# Fitting a helical minibinder to a DUF2505 protein

The surface covered by the binder is a largely hydrophobic stretch of a DUF2505 domain-containing protein from Nocardiaceae. On one flank, a short helix presents methionine, valine and isoleucine. On the other, a nonpolar loop leads into a longer helix that mixes aliphatic and polar side chains, while strand residues and an alanine- and proline-rich loop complete the site.

Target sequence: MATKLHHSIDFPCPPAQFAAAVADEQYWKDLVANVAADLSDLDSFTDEGDKVTVVLRQRVPEKNLPSMVTKIRPGDLEITRTVVWSKGEAAEGAFTAVVSGAPAKVKGSQRLIATSTGCEISFDGSVEVSIPFVGGKVEKAIAENVVQLIEAEHEYTTEWINTH

Starting sequence of the 92-residue minibinder: SKFEEHKEYLLREADKEPDIEEREMYKELITEALRFFKEDLGEELTVGYLEYARKNYSFEETIRVLLFIFLLLLFRRQWRARRRGLRGGGNN

Predicted complex (target, then binder):
């Protein structure tokens, strides 16, 4: 069974400014450099004309993992995030996150919505951990962490838009 | 306690590994991962998993799932610690 999440963030900027940011490769480069810089990289940014597809990799470097873990499974812990955004003031898209070799999936959609004071980004998604008994509690812990990441990215995105 | 009983069972299963270095590696993982489990997800749920795993998983499967959950919880703790430090007040 999967755990659902819903979260909204507001920006005081017009929706066109947010739409321009997520269609800009430099925004994504700056985001990963400033929101968990030593854990995240921009793997790719692809502009297909009507949409952009962004792949981010988040790593826990092997040096930051306990030695008993790295003896069992050498190498970094990798999380791959894929984000797709259509272009324009009614932008919408999808996101996924997976941990390589793990029974956990995060997926969902996001929408840009114009508001009277600016714009809103609405996230709807689910977390699925395929582990009997503990899956639901682990799913909830992951969902809480996803919301915290969304909030941290919101804080940075506000600053980025104000300076660009 | 049921938690300590099941933890001790897993430690005894790890003792069956003939390679001394590998045996100690499993014991360290079991100890740390179950500590994270109990602290972050609660003792009742941790015991439930251990009871399920004892009936339905091999030792290797139990360890693999335990390692996965440990890594998720470790990442979450490191992320939270970094956020607290960035927001003002971490000593490290």
């Amino acid at each position: 069974m999967a755990t659902k999440l819903h979260h909204s963030i507001d920006f005081p900027c017009p929706p066109a400014q947010f739409a321009a940011a997520v269609a800009d490769e430099q925004y994504w480069k700056d985001l990963v450099a400033n929101v968990a810089a030593d854990l995240s990289d921009l793997d790719s940014f692809t502009d297909e004309g009507d949409k952009v597809t962004v792949v981010l990799r988040q790593r826990v470097p092997e040096k930051n993992l306990p030695s008993m873990v790295t003896k069992i499974r050498p190498g970094d812990l990798e999380i791959t995030r894929t984000v797709v955004w259509s272009k324009g003031e009614a932008a919408e898209g999808a996101f996924t996150a997976v941990v390589s070799g793990a029974p956990a999936k995060v997926k969902g959609s996001q929408r840009l919505i114009a508001t009277s004071t600016g714009c809103e980004i609405s996230f709807d998604g689910s977390v699925e951990v395929s582990i009997p008994f503990v899956g639901g509690k682990v799913e909830k812990a992951i969902a809480e962490n996803v919301v915290q990441l969304i909030e941290a990215e919101h804080e940075y995105t506000t600053e980025w838009i104000n300076t660009h | 306690s049921k938690f300590e009983e099941h933890k001790e069972y897993l430690l005894r299963e790890a003792d069956k590994e003939p390679d001394i270095e590998e045996r100690e590696m499993y014991k360290e993982l079991i100890t740390e991962a179950l500590r994270f489990f109990k602290e972050d997800l609660g003792e009742e749920l941790t015991v439930g998993y251990l009871e399920y795993a004892r009936k339905n998983y091999s030792f290797e499967e139990t360890i693999r799932v335990l390692l996965f959950i440990f890594l998720l919880l470790l990442f979450r703790r490191q992320w939270r610690a970094r956020r607290r430090g960035l927001r003002g007040g971490g000593n490290n």

The binder lays helix 4 across the site, with helix 2 against target M68, K71 and I72, and helix 3 beside target P132, F133 and V134. All structures and binding effects here are computed rather than measured, and they may be mistaken. Each variant is built on, and compared with, the baseline, meaning the best design so far.

## The short helix around target M68

In a word, the prediction for M25→A is better, and by a wide margin. In binder helix 2, alanine meets the same target residues as methionine did: M68, K71 and I72. Elsewhere, binder L67 gains target R73, while binder F75 leaves target I79 and binder R82 loses its salt bridge to target D38. My inference is that a methyl group lets the helices settle together more comfortably, though the contacts alone don't explain the size of the gain. A25 joins the baseline.

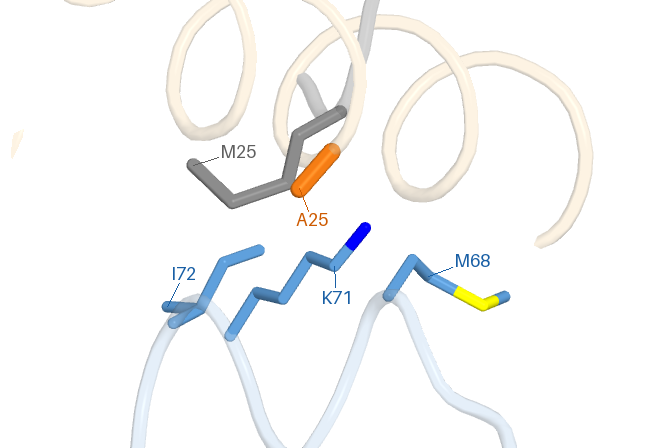
M25→A beside target M68, K71 and I72, with the old side chain in gray, the new one in orange and target residues in blue. These views use one predicted model apiece and draw its polar contacts as dashes; the text follows the consensus of the predictions, so the two can differ.

The predicted binding call for F70→V is a large loss. From binder helix 4, the phenylalanine ring spreads over target P66, M68 and V69, whereas valine only grazes M68. A short, branched side chain probably cannot reach far enough to cover this nonpolar patch. The baseline keeps F70.

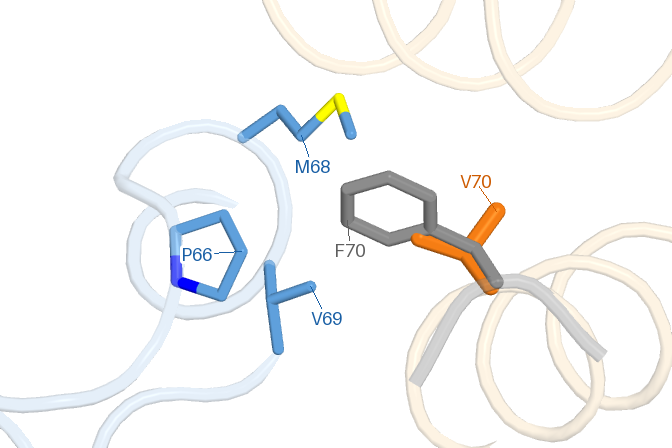
F70→V with target P66, M68 and V69.

## Along binder helix 4

F68→M + W79→Q on the binder sends predicted binding far below the baseline. Binder F68 spans the target's A102, P103 and A104 loop and reaches I131 and V138; methionine retains only A102 and P103. Farther along, binder W79 rests against target Q148, while glutamine just brushes L149. Both replacements remove a broad aromatic surface, so either could contribute to the loss.

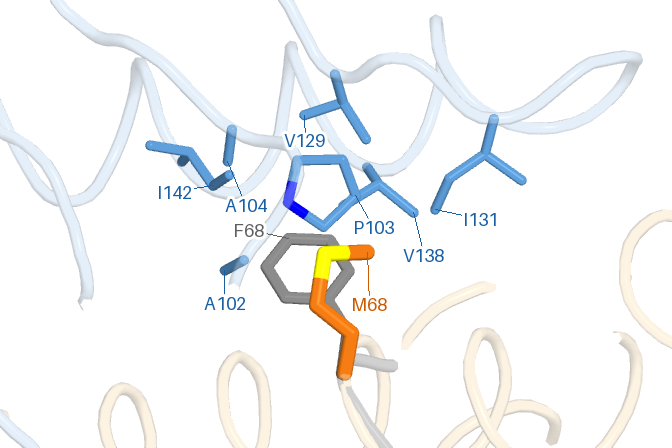
F68→M among target A102, P103, A104, I131 and V138.

F70→V + L72→F, both within the binding helix, is predicted to disfavor binding. Valine at 70 again gives up target P66 and V69. Phenylalanine at 72 keeps leucine's contact with target I142 and adds A141, while binder F75 comes away from target V60 and L77. The setback is milder than with F70→V alone, so the new ring may compensate in part, but neither replacement is kept.

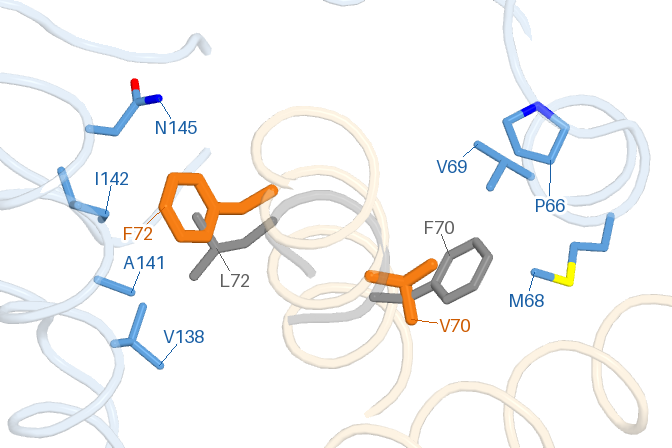
F70→V + L72→F with target P66, M68, V69, A141 and I142.

Modelled in complex with the target, the F68→P variant appears to be a weaker binder. Proline stays against target A102 and P103 but lacks the aromatic ring's reach to A104, I131 and V138. It also removes a backbone NH, which can strain a helix. The lost packing is a likely cause, and the baseline is unchanged.

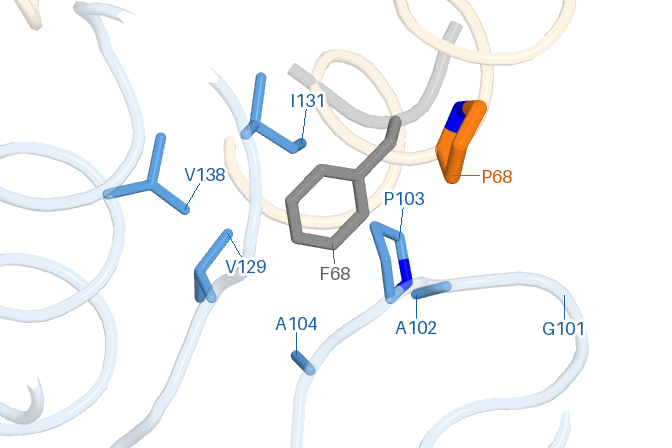
F68→P near target A102, P103, A104, I131 and V138.

## Binder helix 2, opposite target K71 and I72

If I had to give the computed effect of E21→Q one word, it would be neutral. The starting design has a salt bridge from binder E21 to target K71, but in the current baseline the two hardly meet, and glutamine is similarly peripheral. The negative charge seems to contribute little, and E21 stays.

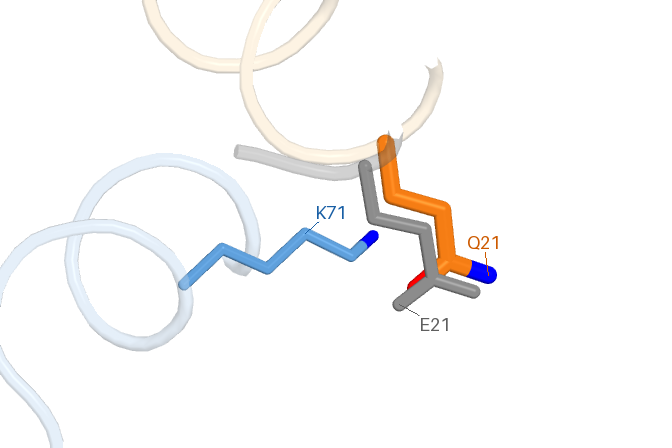
E21→Q next to target K71.

For L29→P, the computed call is a large loss of binding. Binder L29 sits against target I72, and proline keeps that partner and adds M68. However, binder A25, one turn away, loses both of them. Proline within helix 2 probably distorts the backbone, spoiling the neighboring fit even as it makes contacts of its own.

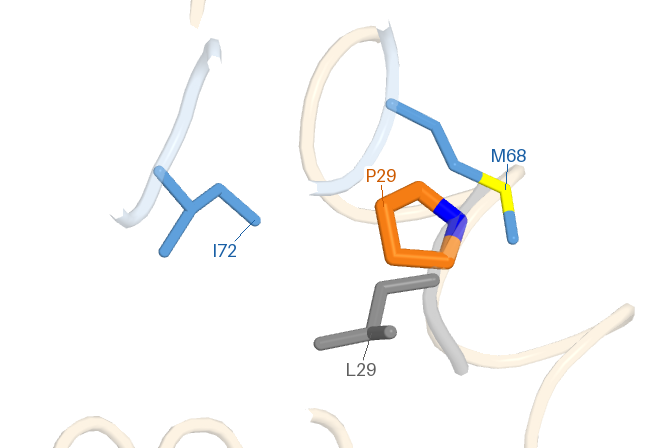
L29→P facing target M68 and I72.

## The loop around target P103

With F68→I on the binder, expected binding is far down against the baseline. Isoleucine holds target A102 and P103 and loses A104, I131 and V138, just as methionine and proline do. Hydrophobicity alone seems insufficient here, and the length and flat shape of phenylalanine probably matter. The contacts don't explain why isoleucine fares worse than proline.

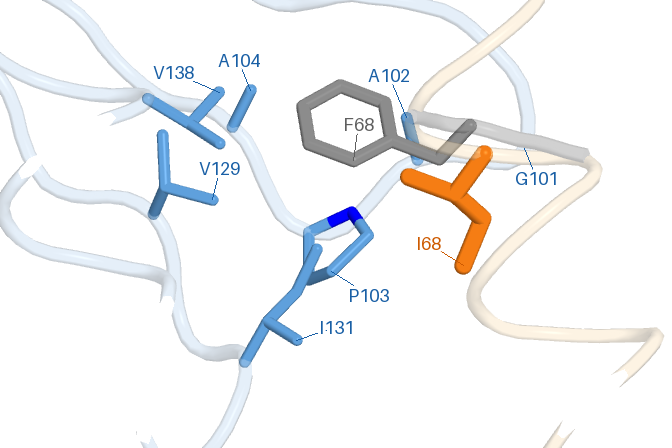
F68→I with target A102, P103, A104, I131 and V138.

## The target surface from P66 to L77

E21→W, at the edge of the binding region, has a neutral predicted influence. For all its bulk, tryptophan only skims target K71, as glutamate does. Taken with the glutamine variant, this suggests that binder position 21 lies too far out for a larger side chain to bury useful surface. The replacement is not carried forward.

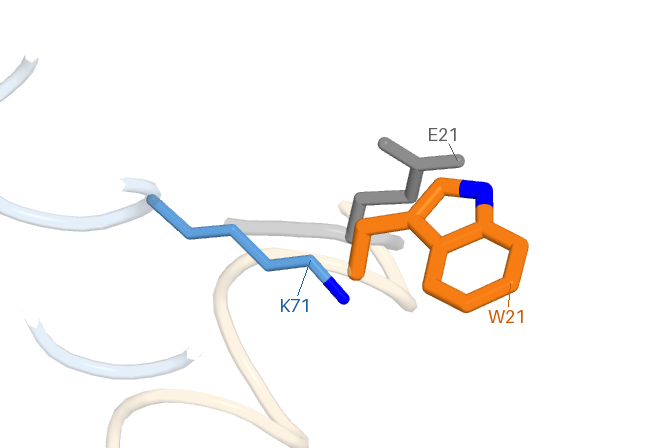
E21→W next to target K71.

The E28→W + F70→V variant looks like a much weaker binder in the modelled complex. Binder E28 contacts only target M68, while tryptophan extends over P66, M68 and V69, the patch that binder F70 normally covers. Valine at 70 is left with a glancing contact to target V69. Since F70→V is very costly by itself, I infer that a ring supplied from helix 2 does not make up for the one removed from helix 4.

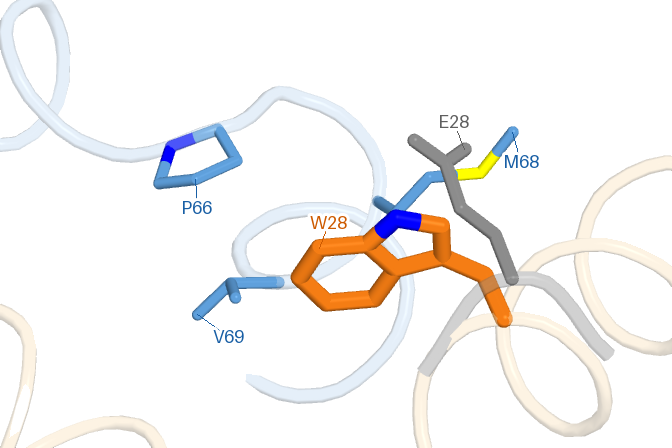
E28→W with target P66, M68 and V69.

My short summary of the prediction for E21→R + L71→F is much worse. Arginine loses even the marginal contact of binder E21 with target K71. In helix 4, phenylalanine trades leucine's partner, target V69, for L77, while binder F75 loses target L77 and binder F68 loses target V138. Given the tolerance of position 21 to other replacements, I suspect crowding by the new ring, although repulsion between arginine and the target lysine cannot be excluded.

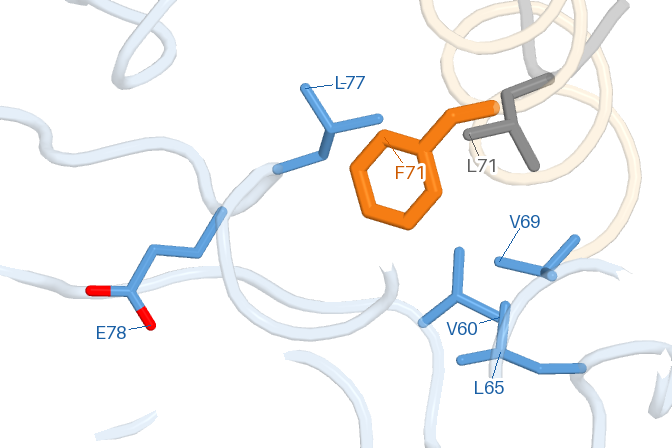
L71→F among target V60, L65, V69 and L77.

The binding call for L67→F + F68→Y is a large predicted loss. Phenylalanine at binder 67 keeps target V69 and R73 and adds I72, but tyrosine at 68 retains only A102 and P103. The binder also shifts on the target, with its A25 and Y26 leaving target I72. A hydroxyl may be hard to accommodate in the nonpolar site of binder F68, though the extra bulk at 67 could also drive the movement.

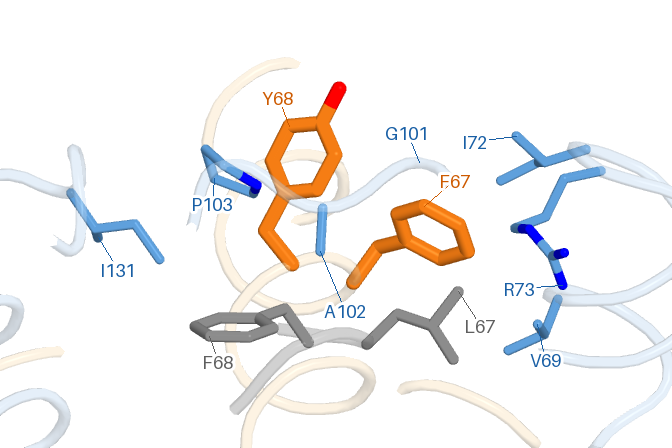
L67→F + F68→Y with target V69, I72, R73, A102 and P103.

E28→D on the binder leaves predicted binding level with the baseline. Aspartate is one methylene shorter, yet it keeps both the charge and the contact with target M68. That small difference in reach appears unimportant, and the baseline retains E28.

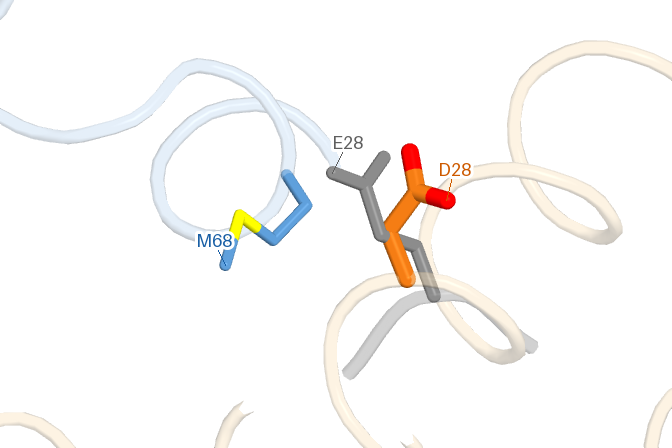
E28→D beside target M68.

## The two flanks, at target I131 and V69

F37→M + V65→D within the binding region is predicted to favor binding strongly. In helix 2, methionine takes over phenylalanine's contact with target V134; in helix 4, aspartate takes over valine's with target I131. Around them, binder L41 replaces L45 against target V134, binder Y49 gains target P132, and binder R76 gains target A141.

A flexible methionine might let this flank seat more closely, whereas the contacts offer no clear reason to prefer aspartate beside an isoleucine. Neither replacement is tested alone, so the credit belongs to the pair, and both enter the baseline.

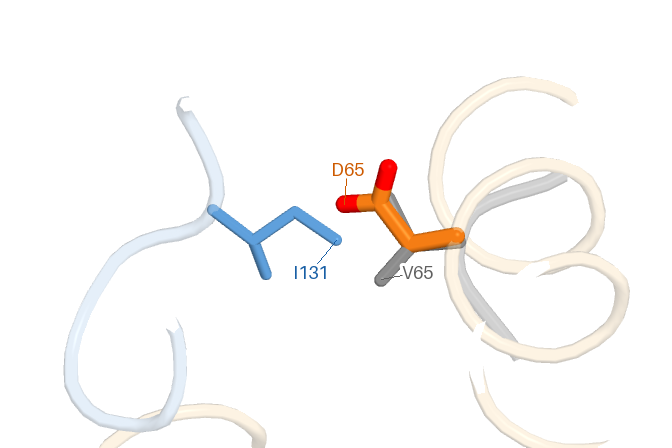
V65→D beside target I131.

Modelled on the target, the L67→A + F70→M variant seems a far weaker binder. Alanine gives up leucine's contacts with target V69 and R73 and finds no lasting partner. Methionine at 70 still reaches target P66 and M68 but also loses V69. Uncovering that valine from both positions is a plausible cause, though the two effects can't be separated.

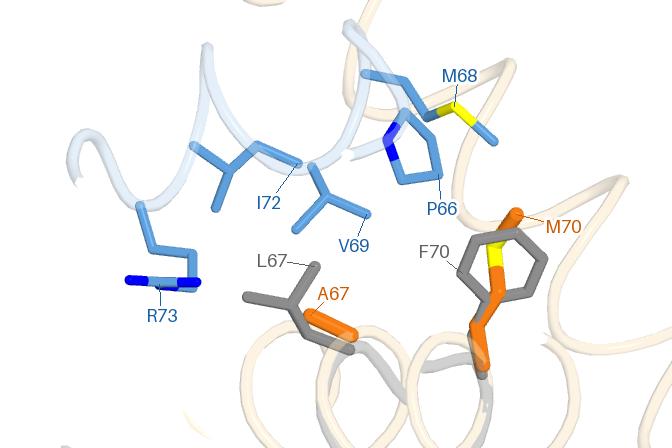
L67→A + F70→M with target P66, M68, V69, I72 and R73.

## The long target helix and the loop before it

One word for the predicted effect of L72→V would be better. Leucine in binder helix 4 meets target V138 and I142; valine keeps both, adds A141 and makes a backbone hydrogen bond to N145. Binder I69 also gains target V138, and binder R76 gains packing against target E144 and its own backbone hydrogen bond to N145.

The helices seem to fit more snugly. Smaller size may not be the whole reason, since phenylalanine here also reaches target A141 and may have helped its variant. V72 is carried into the baseline.

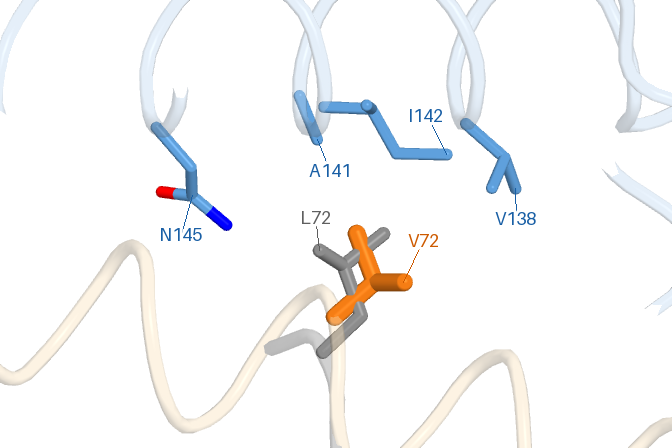
L72→V against target V138, A141, I142 and N145.

The computed binding call for Y49→F is essentially no change. In binder helix 3, tyrosine lies against target I131, P132 and V134, and phenylalanine keeps I131 and V134. The hydroxyl and the proline contact appear dispensable, but removing them brings no advantage, so Y49 stays.

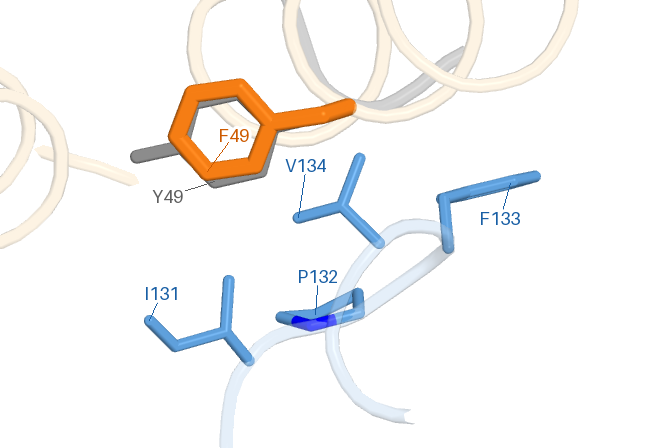
Y49→F with target I131, P132, F133 and V134.

## The interface as a whole

The best design carries M25→A + F37→M + V65→D + L72→V. It is predicted to bind far better than the start, and its interface is modelled with confidence.

Final sequence: SKFEEHKEYLLREADKEPDIEEREAYKELITEALRFMKEDLGEELTVGYLEYARKNYSFEETIRDLLFIFLVLLFRRQWRARRRGLRGGGNN

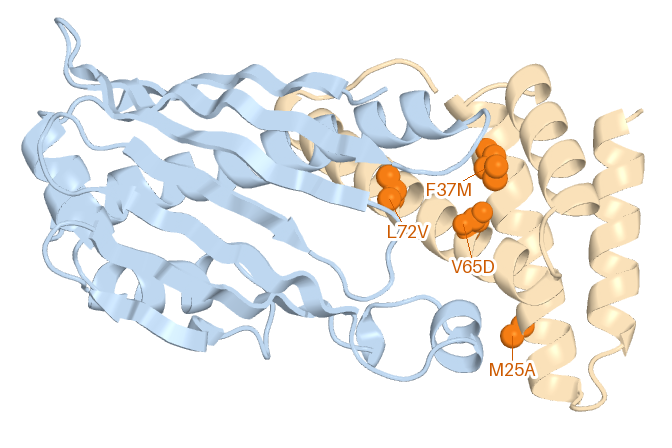
The whole final complex, with the target in pale blue, the binder in pale orange and side chains that differ from the start as orange spheres.

The predictions favor a binder anchored by two phenylalanines on helix 4. Binder F68 links the target's P103 loop to I131 and V138, and binder F70 covers target P66, M68 and V69. Every variant that replaces either ring ranks lower. Leucines at binder 67 and 71 complete the packing around target V69, although the evidence for them comes only from paired replacements.

Around that core, the models prefer alanine at binder 25 against the short target helix, valine at 72 against the long one, and methionine at 37 together with aspartate at 65 near target V134 and I131. The edges are more permissive: binder 21 accepts glutamine or tryptophan, 28 accepts either acid, and 49 accepts tyrosine or phenylalanine. The predictions argue against shortening the aromatic anchors, relying on a nearby ring to stand in for one, or putting proline into the contacting helices, and they suggest caution with extra bulk at binder 67, 68 and 71.